The binder covers a largely loop-built surface of the glutaredoxin-like protein DUF836 from Oxalobacteraceae. This surface combines acidic side chains, a pair of aromatic rings, and a short stretch where a loop runs into a helix.

Target sequence: MTQQGPHPSSHFTLYSRSYCHLCEDMLAALRAFMARSGLPLHVDVVDVDTDPQLTDIFDELVPVLYAGVARLDGAEQSAGAAGEAAEVGPAGQEICHYFLDEAALQRYLAQHHG

Starting minibinder, 71 residues: SLLREYQRQYRRIERSIVFLRRLFDRLARLARSGKDPAKYRRQMAQVASEIERQIEMRRLFGGFIEAEKAA

Predicted structure:
Amino acid sequence: MTQQGPHPSSHFTLYSRSYCHLCEDMLAALRAFMARSGLPLHVDVVDVDTDPQLTDIFDELVPVLYAGVARLDGAEQSAGAAGEAAEVGPAGQEICHYFLDEAALQRYLAQHHG
Amino acid sequence: SLLREYQRQYRRIERSIVFLRRLFDRLARLARSGKDPAKYRRQMAQVASEIERQIEMRRLFGGFIEAEKAA
């Protein structure tokens, strides 16, 4: 029930893969931590195998939890130098990988939620 | 092609198994360092379970590859 309005700094992206116990475990741990903390959770779960650029970045390296919204195809391109236009993947800081690091998550939240 | 896709997945699974075994070994070293060994042993169990799943997926994709070559 409790959902604060959109808070830009509380958005997370979980880079994930199908048939991945570690990925399932990280998402469950994130949901449990945020619920215990009484904080809203907005998490996008991105399957890296749906985009070859993401597969190149995260081949063996899921799950990975990032703060922020992922850059997706079409986030564009017309903005600047030619190289900027092709970039797909994380836009914020990495929080942790493979296992939820509650201390790292708490530090991030303290910096962004007071 | 389907065969090429199965072969690509098979190779990715092989790389994942190598990586997970290295992660397991790192967690084992951390458990021996004496700080919170129970945490690292739980993580080792999670990684071991994932390795077992990846080995089974490799076996399945190996079978898919052989079936596709025989068609």

All structures and binding effects described here are computed predictions, and none has been measured.

Two binder helices meet the target. On helix 1, Arg12 and Arg15 pair with target acids, while Phe19, Leu23 and Leu27 lie against the region of target Tyr98 and Phe99. On helix 2, Gln43, Gln46 and Val47 gather around target Phe99, and Glu50 and Arg53 meet target His21. The starting design serves as the current lead until a mutant improves on it.

The substitution R12A is predicted to destabilize the complex. Binder Arg12 forms a salt bridge with target Asp49, although it also lies near the like charge of target Arg17. The mutant cannot be placed reliably, which suggests that the long, charged side chain offers more than any repulsion costs.

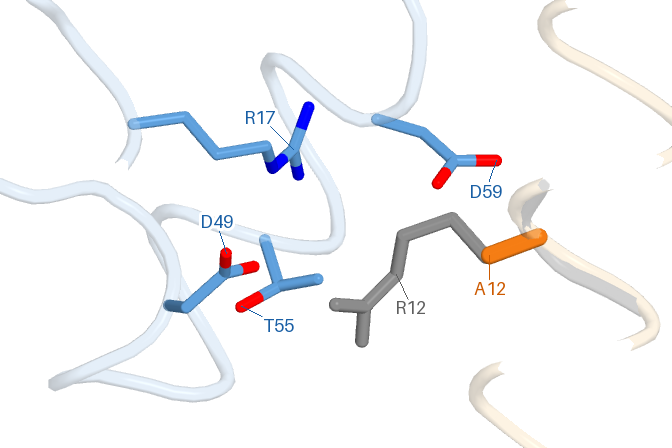
R12A overlaid on the lead's pose, with the old side chain gray, the new one orange, and target Arg17, Asp49 and Asp59 blue. Here and below, any dashes link polar atoms that lie close in one sampled model; the text counts only contacts that most of the models share.

Together, S16K, F19L and E50W are predicted to destabilize the complex greatly. In the lead, Ser16 grazes target Glu60, Phe19 rests on target Glu60, Leu61 and Tyr98, and Glu50 hydrogen-bonds to the backbone of target His21. No dependable binding mode emerges. Tryptophan cannot accept hydrogen bonds as a carboxylate does, but its share of the loss is unknown.

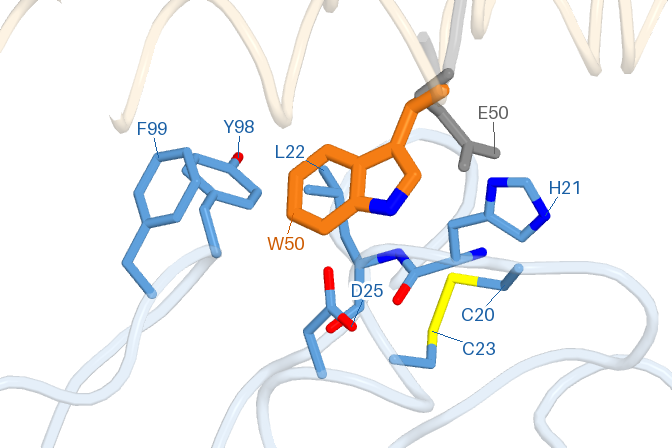
E50W overlaid on the lead's pose, near target Cys20, His21 and Leu22.

A mutant carrying R15Q, L23P, Q46R and S49K is predicted to destabilize the complex. It removes the charge with which Arg15 pairs with target Asp59 and Glu60, adds two positive charges to helix 2, and puts proline where helix 1 meets target Tyr98. Its placement is uncertain, with lost ion pairs and a disturbed helix both plausible causes.

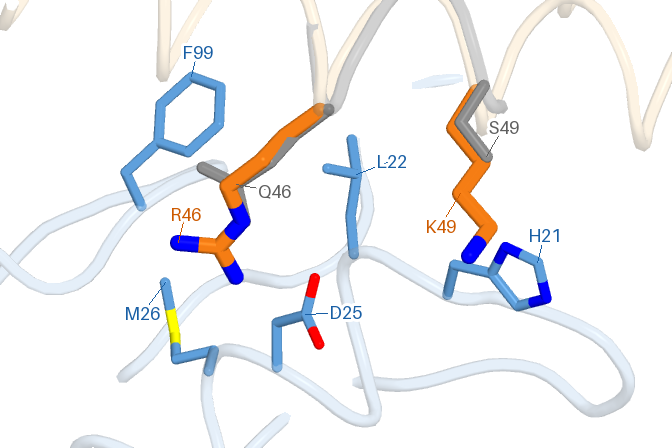
Q46R and S49K superimposed on the lead's pose, beside target His21, Asp25 and Phe99.

Destabilization is also predicted for R12Y, F19I, L23I and Q54G. Tyrosine cannot keep the salt bridge to target Asp49, Ile19 lacks the ring that lay against target Tyr98, and glycine tends to loosen helices. With no trustworthy model of the pair, these explanations remain conjectures.

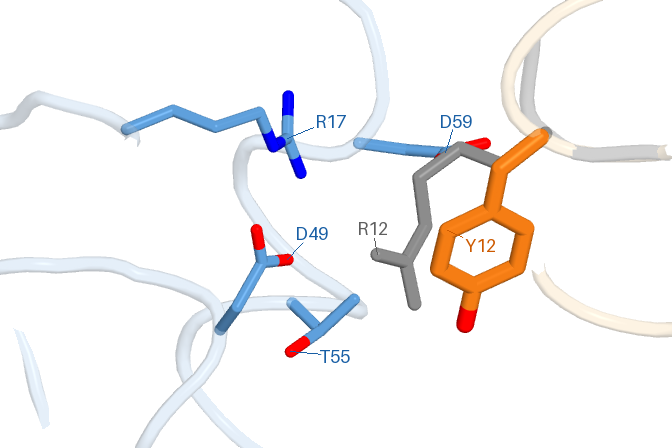
R12Y overlaid on the lead's pose, near target Arg17 and Asp49.

The combination V18T, F19N and L23I is predicted to stabilize the complex, and this mutant becomes the current lead. Asn19 exchanges the ring's contacts with target Leu61 and Tyr98 for a hydrogen bond to the backbone of target Glu60. Ile23 still meets target Tyr98, and Thr18 makes no lasting contact. Binder Arg22 also replaces Arg15 as the salt-bridge partner of Glu60. A small amide may suit this polar loop, although its effect is not isolated.

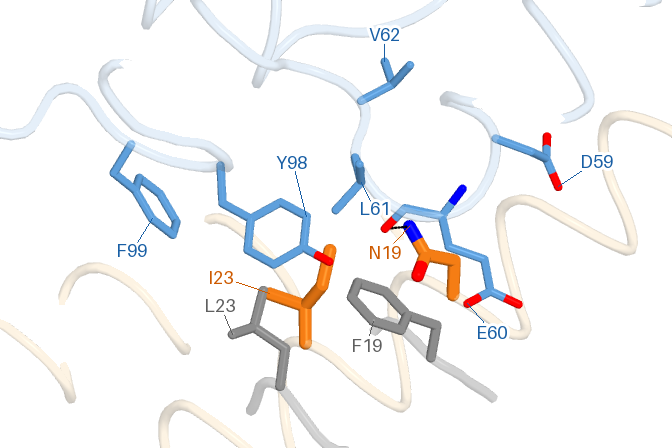
F19N and L23I beside target Glu60, Leu61 and Tyr98.

With S16T, E50R and Q54E, the prediction is a strongly destabilized complex. The lead's Glu50 and Gln54 hydrogen-bond to the target backbone at His21 and Tyr19, respectively, while Ser16 only brushes target Arg17. The mutant finds no settled position, perhaps because both backbone-binding side chains change their charge and hydrogen-bonding character.

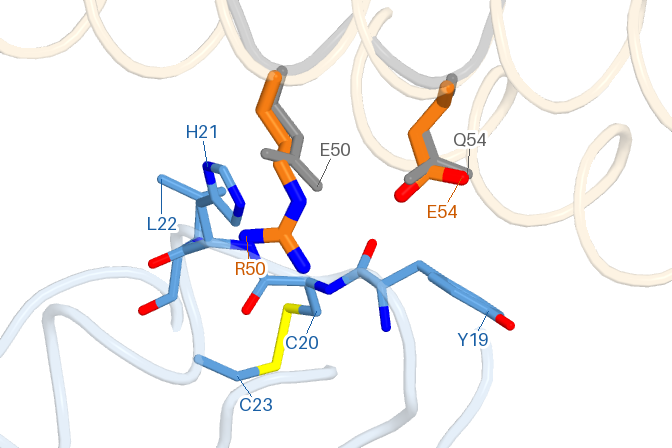
E50R and Q54E laid onto the lead's pose, along target Tyr19, Cys20 and His21.

Introducing R15K, N19K, R22N and Q43L is predicted to destabilize the complex severely. Three of these alter the binder's hold on the target's acidic loop, where Arg15 pairs with Asp59 and both Asn19 and Arg22 engage Glu60. The fourth changes a contact with target Phe99. The new arrangement is unresolved, but positive charge alone seems a poor replacement for specific geometry.

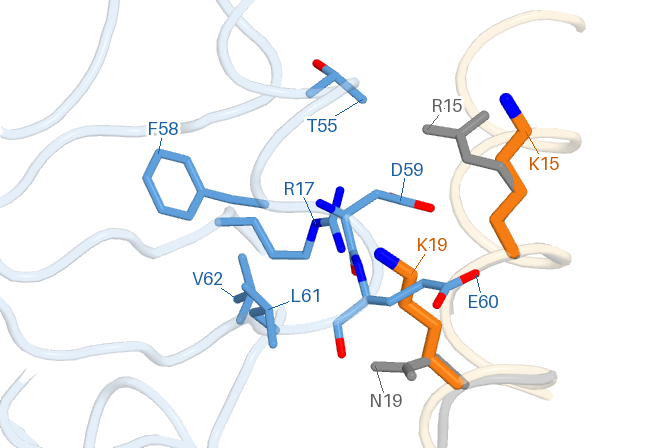
N19K and R15K overlaid on the lead's pose, near target Arg17, Asp59 and Glu60.

On its own, R53H is predicted to stabilize the complex, and it is carried forward. His53 stays against target His21 but gives up arginine's hydrogen bond to it. Elsewhere, binder Glu50 gains a bond to the backbone of target Leu22 and binder Phe61 reaches target Tyr19, while Gln46 loses its bond to target Asp25. The compact ring may let helix 2 seat more favorably.

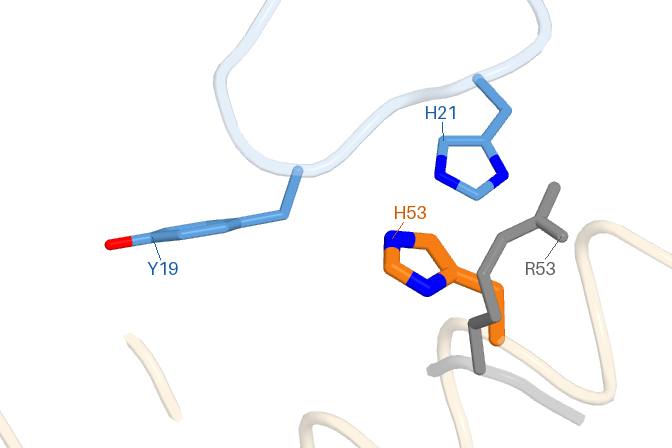
R53H with target Tyr19 and His21.

The set N19H, M57F and F61V is predicted to destabilize the complex sharply. His19 still touches target Glu60 and Phe57 still touches target Tyr19, but the short Val61 no longer reaches that tyrosine. Binder Glu50 also loses its contact with target Cys20 and its bond to the Leu22 backbone, so a less well seated helix 2 may be responsible.

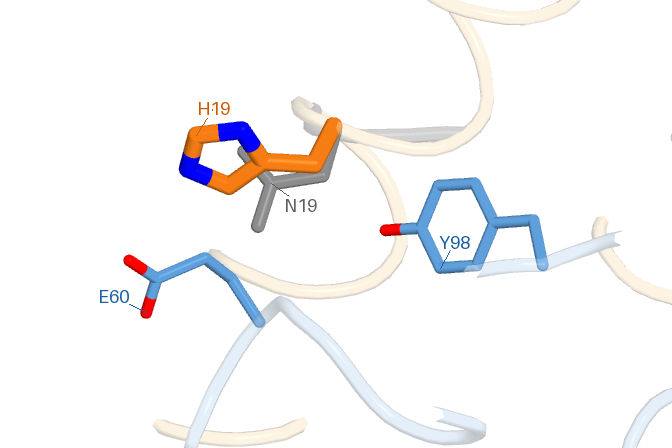
N19H near target Glu60 and Tyr98, with the lead laid onto the mutant's pose.

For R12L, A45K and Q46R, the predicted effect is to destabilize the complex. Arg46 gains a salt bridge to target Asp25 and contact with Leu22, while Lys45 stays clear of the interface. Leu12 touches target Asp49 without pairing with its charge, and binder Leu27 leaves target Phe99. These losses apparently outweigh the gains, which include a bond from binder Arg8 to the Asp49 backbone.

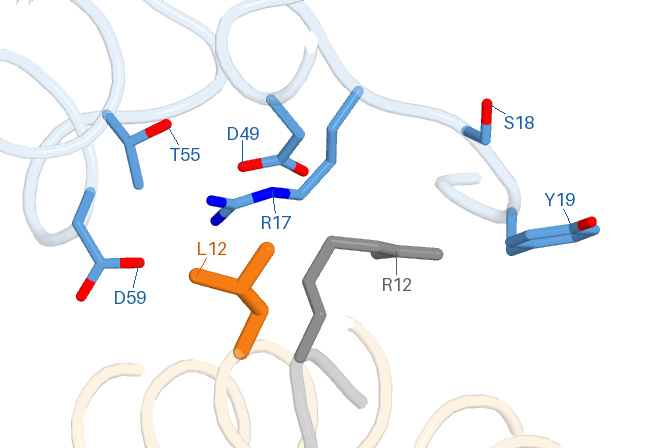
R12L among target Arg17, Tyr19 and Asp49.

A large destabilization is predicted when Q46V, E50I and F61Y are combined. The lead's Gln46 and Phe61 rest on target Phe99 and Tyr19, and Glu50 bonds to the backbone of both His21 and Leu22. Those two residues begin a target helix, where free NH groups typically welcome a carboxylate. Isoleucine cannot satisfy them, which may explain why the mutant docks unconvincingly.

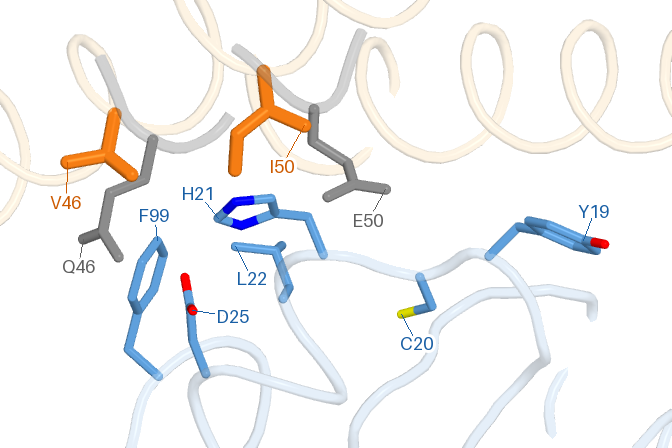
E50I and Q46V near target His21, Leu22, Asp25 and Phe99.

The substitutions R12F, R15E, Q43K and E50R are predicted to destabilize the complex greatly. They remove the cations paired with target Asp49 and Asp59, alter a contact with Phe99, and reverse the charge facing the start of the target helix. No reliable geometry results, though Glu15 would be expected to repel the acidic loop.

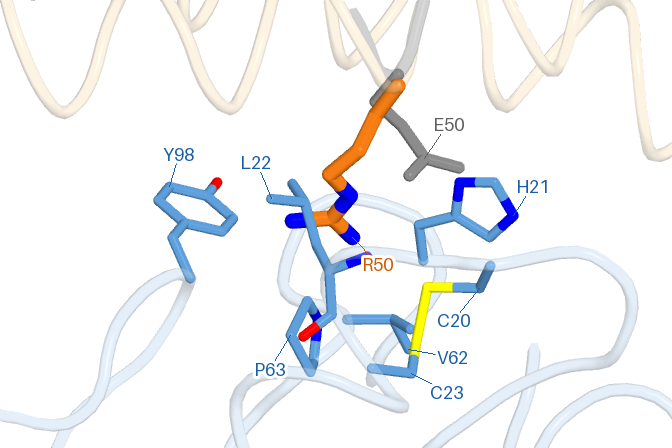
E50R superimposed on the lead's pose, near target Cys20, His21 and Leu22.

Combining R12W, R15K and E50Y is predicted to destabilize the complex by a wide margin. The binder shifts: Trp12 and Lys15 lie by target Tyr19 without the former salt bridges, and Tyr50 bonds to target Asp25 instead of the backbone. New contacts, including a salt bridge from Arg22 to target Asp59, seem unable to compensate, especially as Asn19, Leu27 and Gln54 also lose interactions.

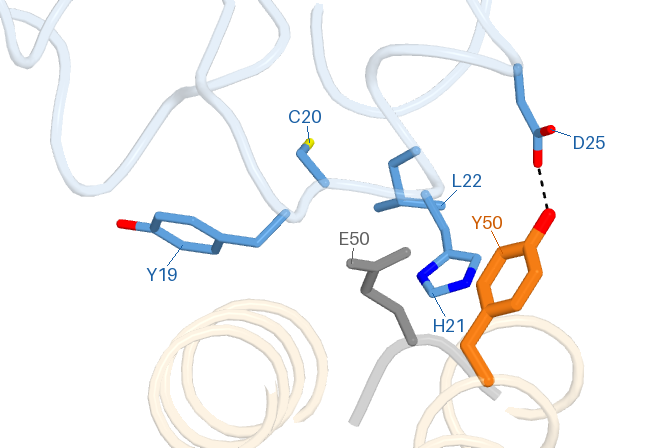
E50Y beside target His21, Leu22 and Asp25.

The mutant with R15H, I23F, H53T and F61M is predicted to destabilize the complex strongly. Mostly neutral histidine is a poor ionic partner for target Asp59, and the other substitutions reshape the side chains lying on target Tyr98, His21 and Tyr19. The model is too uncertain to apportion the effect.

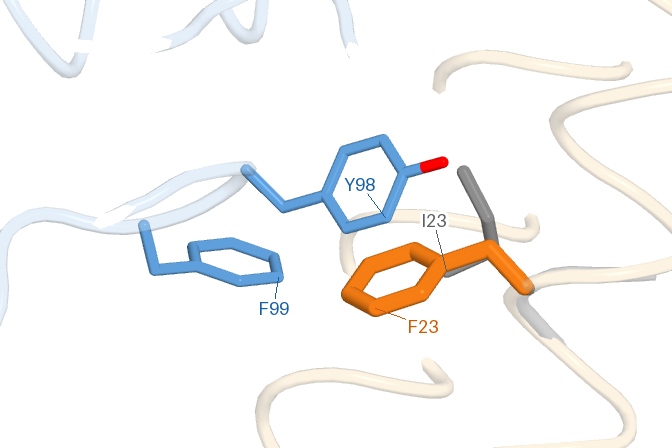
I23F with target Tyr98 and Phe99.

Taken together, Q9H, N19Q and E66R are predicted to destabilize the complex severely. In the lead, Gln9 skims target Tyr19, Asn19 lies against target Glu60, and Glu66 has no persistent partner. The mutant has no well-defined placement. A longer amide may fit the loop poorly, but these few contacts hardly explain so large a change.

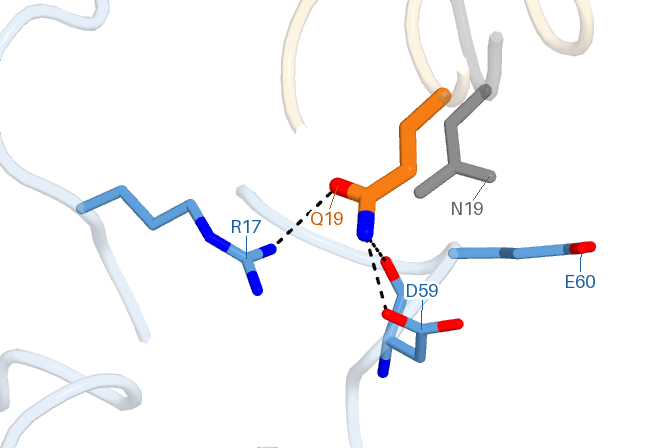
N19Q near target Arg17, Asp59 and Glu60.

By itself, S16A is predicted to destabilize the complex greatly. Ser16, on helix 1, makes only glancing contact with target Arg17, and Ala16 is equally marginal against target Glu60. The contacts do not account for this result.

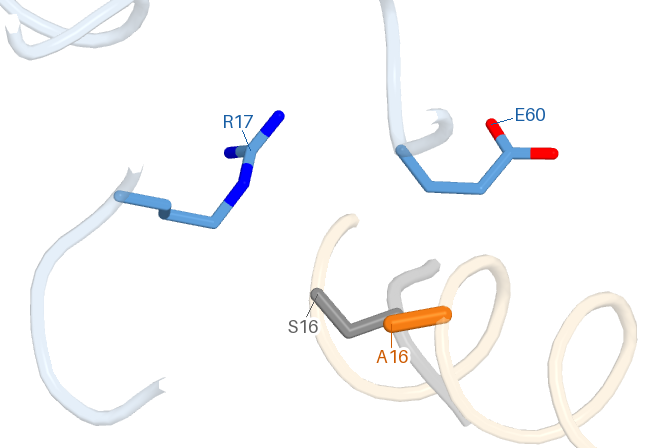
S16A with target Arg17 and Glu60.

The group S16A, R26W, Q54N and I55E is predicted to stabilize the complex, and all four enter the current lead. Trp26 lies against target Tyr98 and Phe99, where arginine made no stable contact. Asn54 preserves the bond to the backbone of target Tyr19, and Glu55 stays out of the interface. Binder Ala16, Gln9 and Arg12 now gather around Tyr19, with Arg12 leaving both the like charge of target Arg17 and its salt bridge to Asp49. Added aromatic packing is a plausible contributor. Since S16A alone is unfavorable, the gain appears to depend on its companions.

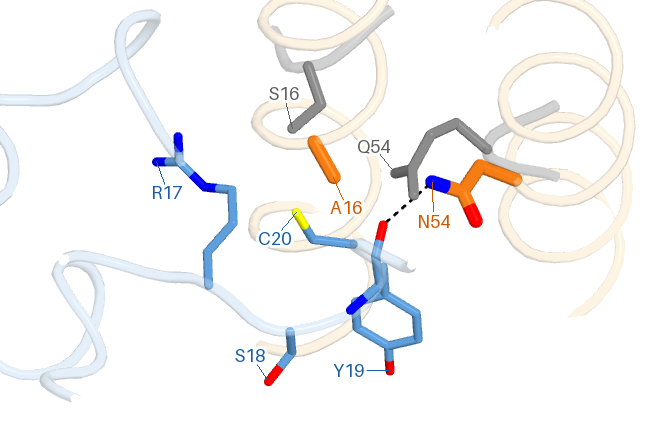
S16A and Q54N beside target Arg17, Ser18, Tyr19 and Cys20.

This mutant is the best design overall, with a confidently modelled interface and a complex predicted to be far more stable than the starting one.

Final sequence: SLLREYQRQYRRIERAITNLRRIFDWLARLARSGKDPAKYRRQMAQVASEIEHNEEMRRLFGGFIEAEKAA

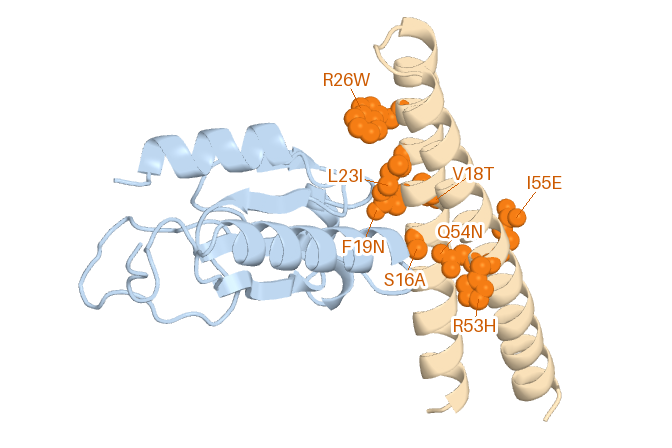
The whole final complex, with the target pale blue, the binder pale orange, and side chains that differ from the start as orange spheres.

The predictions favor a binder that satisfies the target's exposed backbone. In the final model, Glu50 bonds to the backbone of target His21 and Leu22, Asn54 to that of Tyr19, and Asn19 to that of Glu60 and Val62. They also favor arginines along helix 1, where Arg12, Arg15 and Arg22 end up paired with target Asp47, Asp49 and Glu60, respectively. Nonpolar side chains, Ile23, Trp26 and Leu27, cover target Tyr98 and Phe99, while Gln9, Arg12, Ile13 and Ala16 surround target Tyr19. Histidine at binder position 53 is the only improvement shown in isolation.

The predictions argue against trimming Arg12 or introducing Ala16 alone. Every mutant that replaces Glu50 or Arg15, or exchanges Asn19 for a larger residue, also fares worse, although each carries other substitutions too. The favored pattern is thus a carboxylate at position 50, small amides at 19 and 54, arginines facing the acids, and a broad hydrophobic surface over the aromatic pair.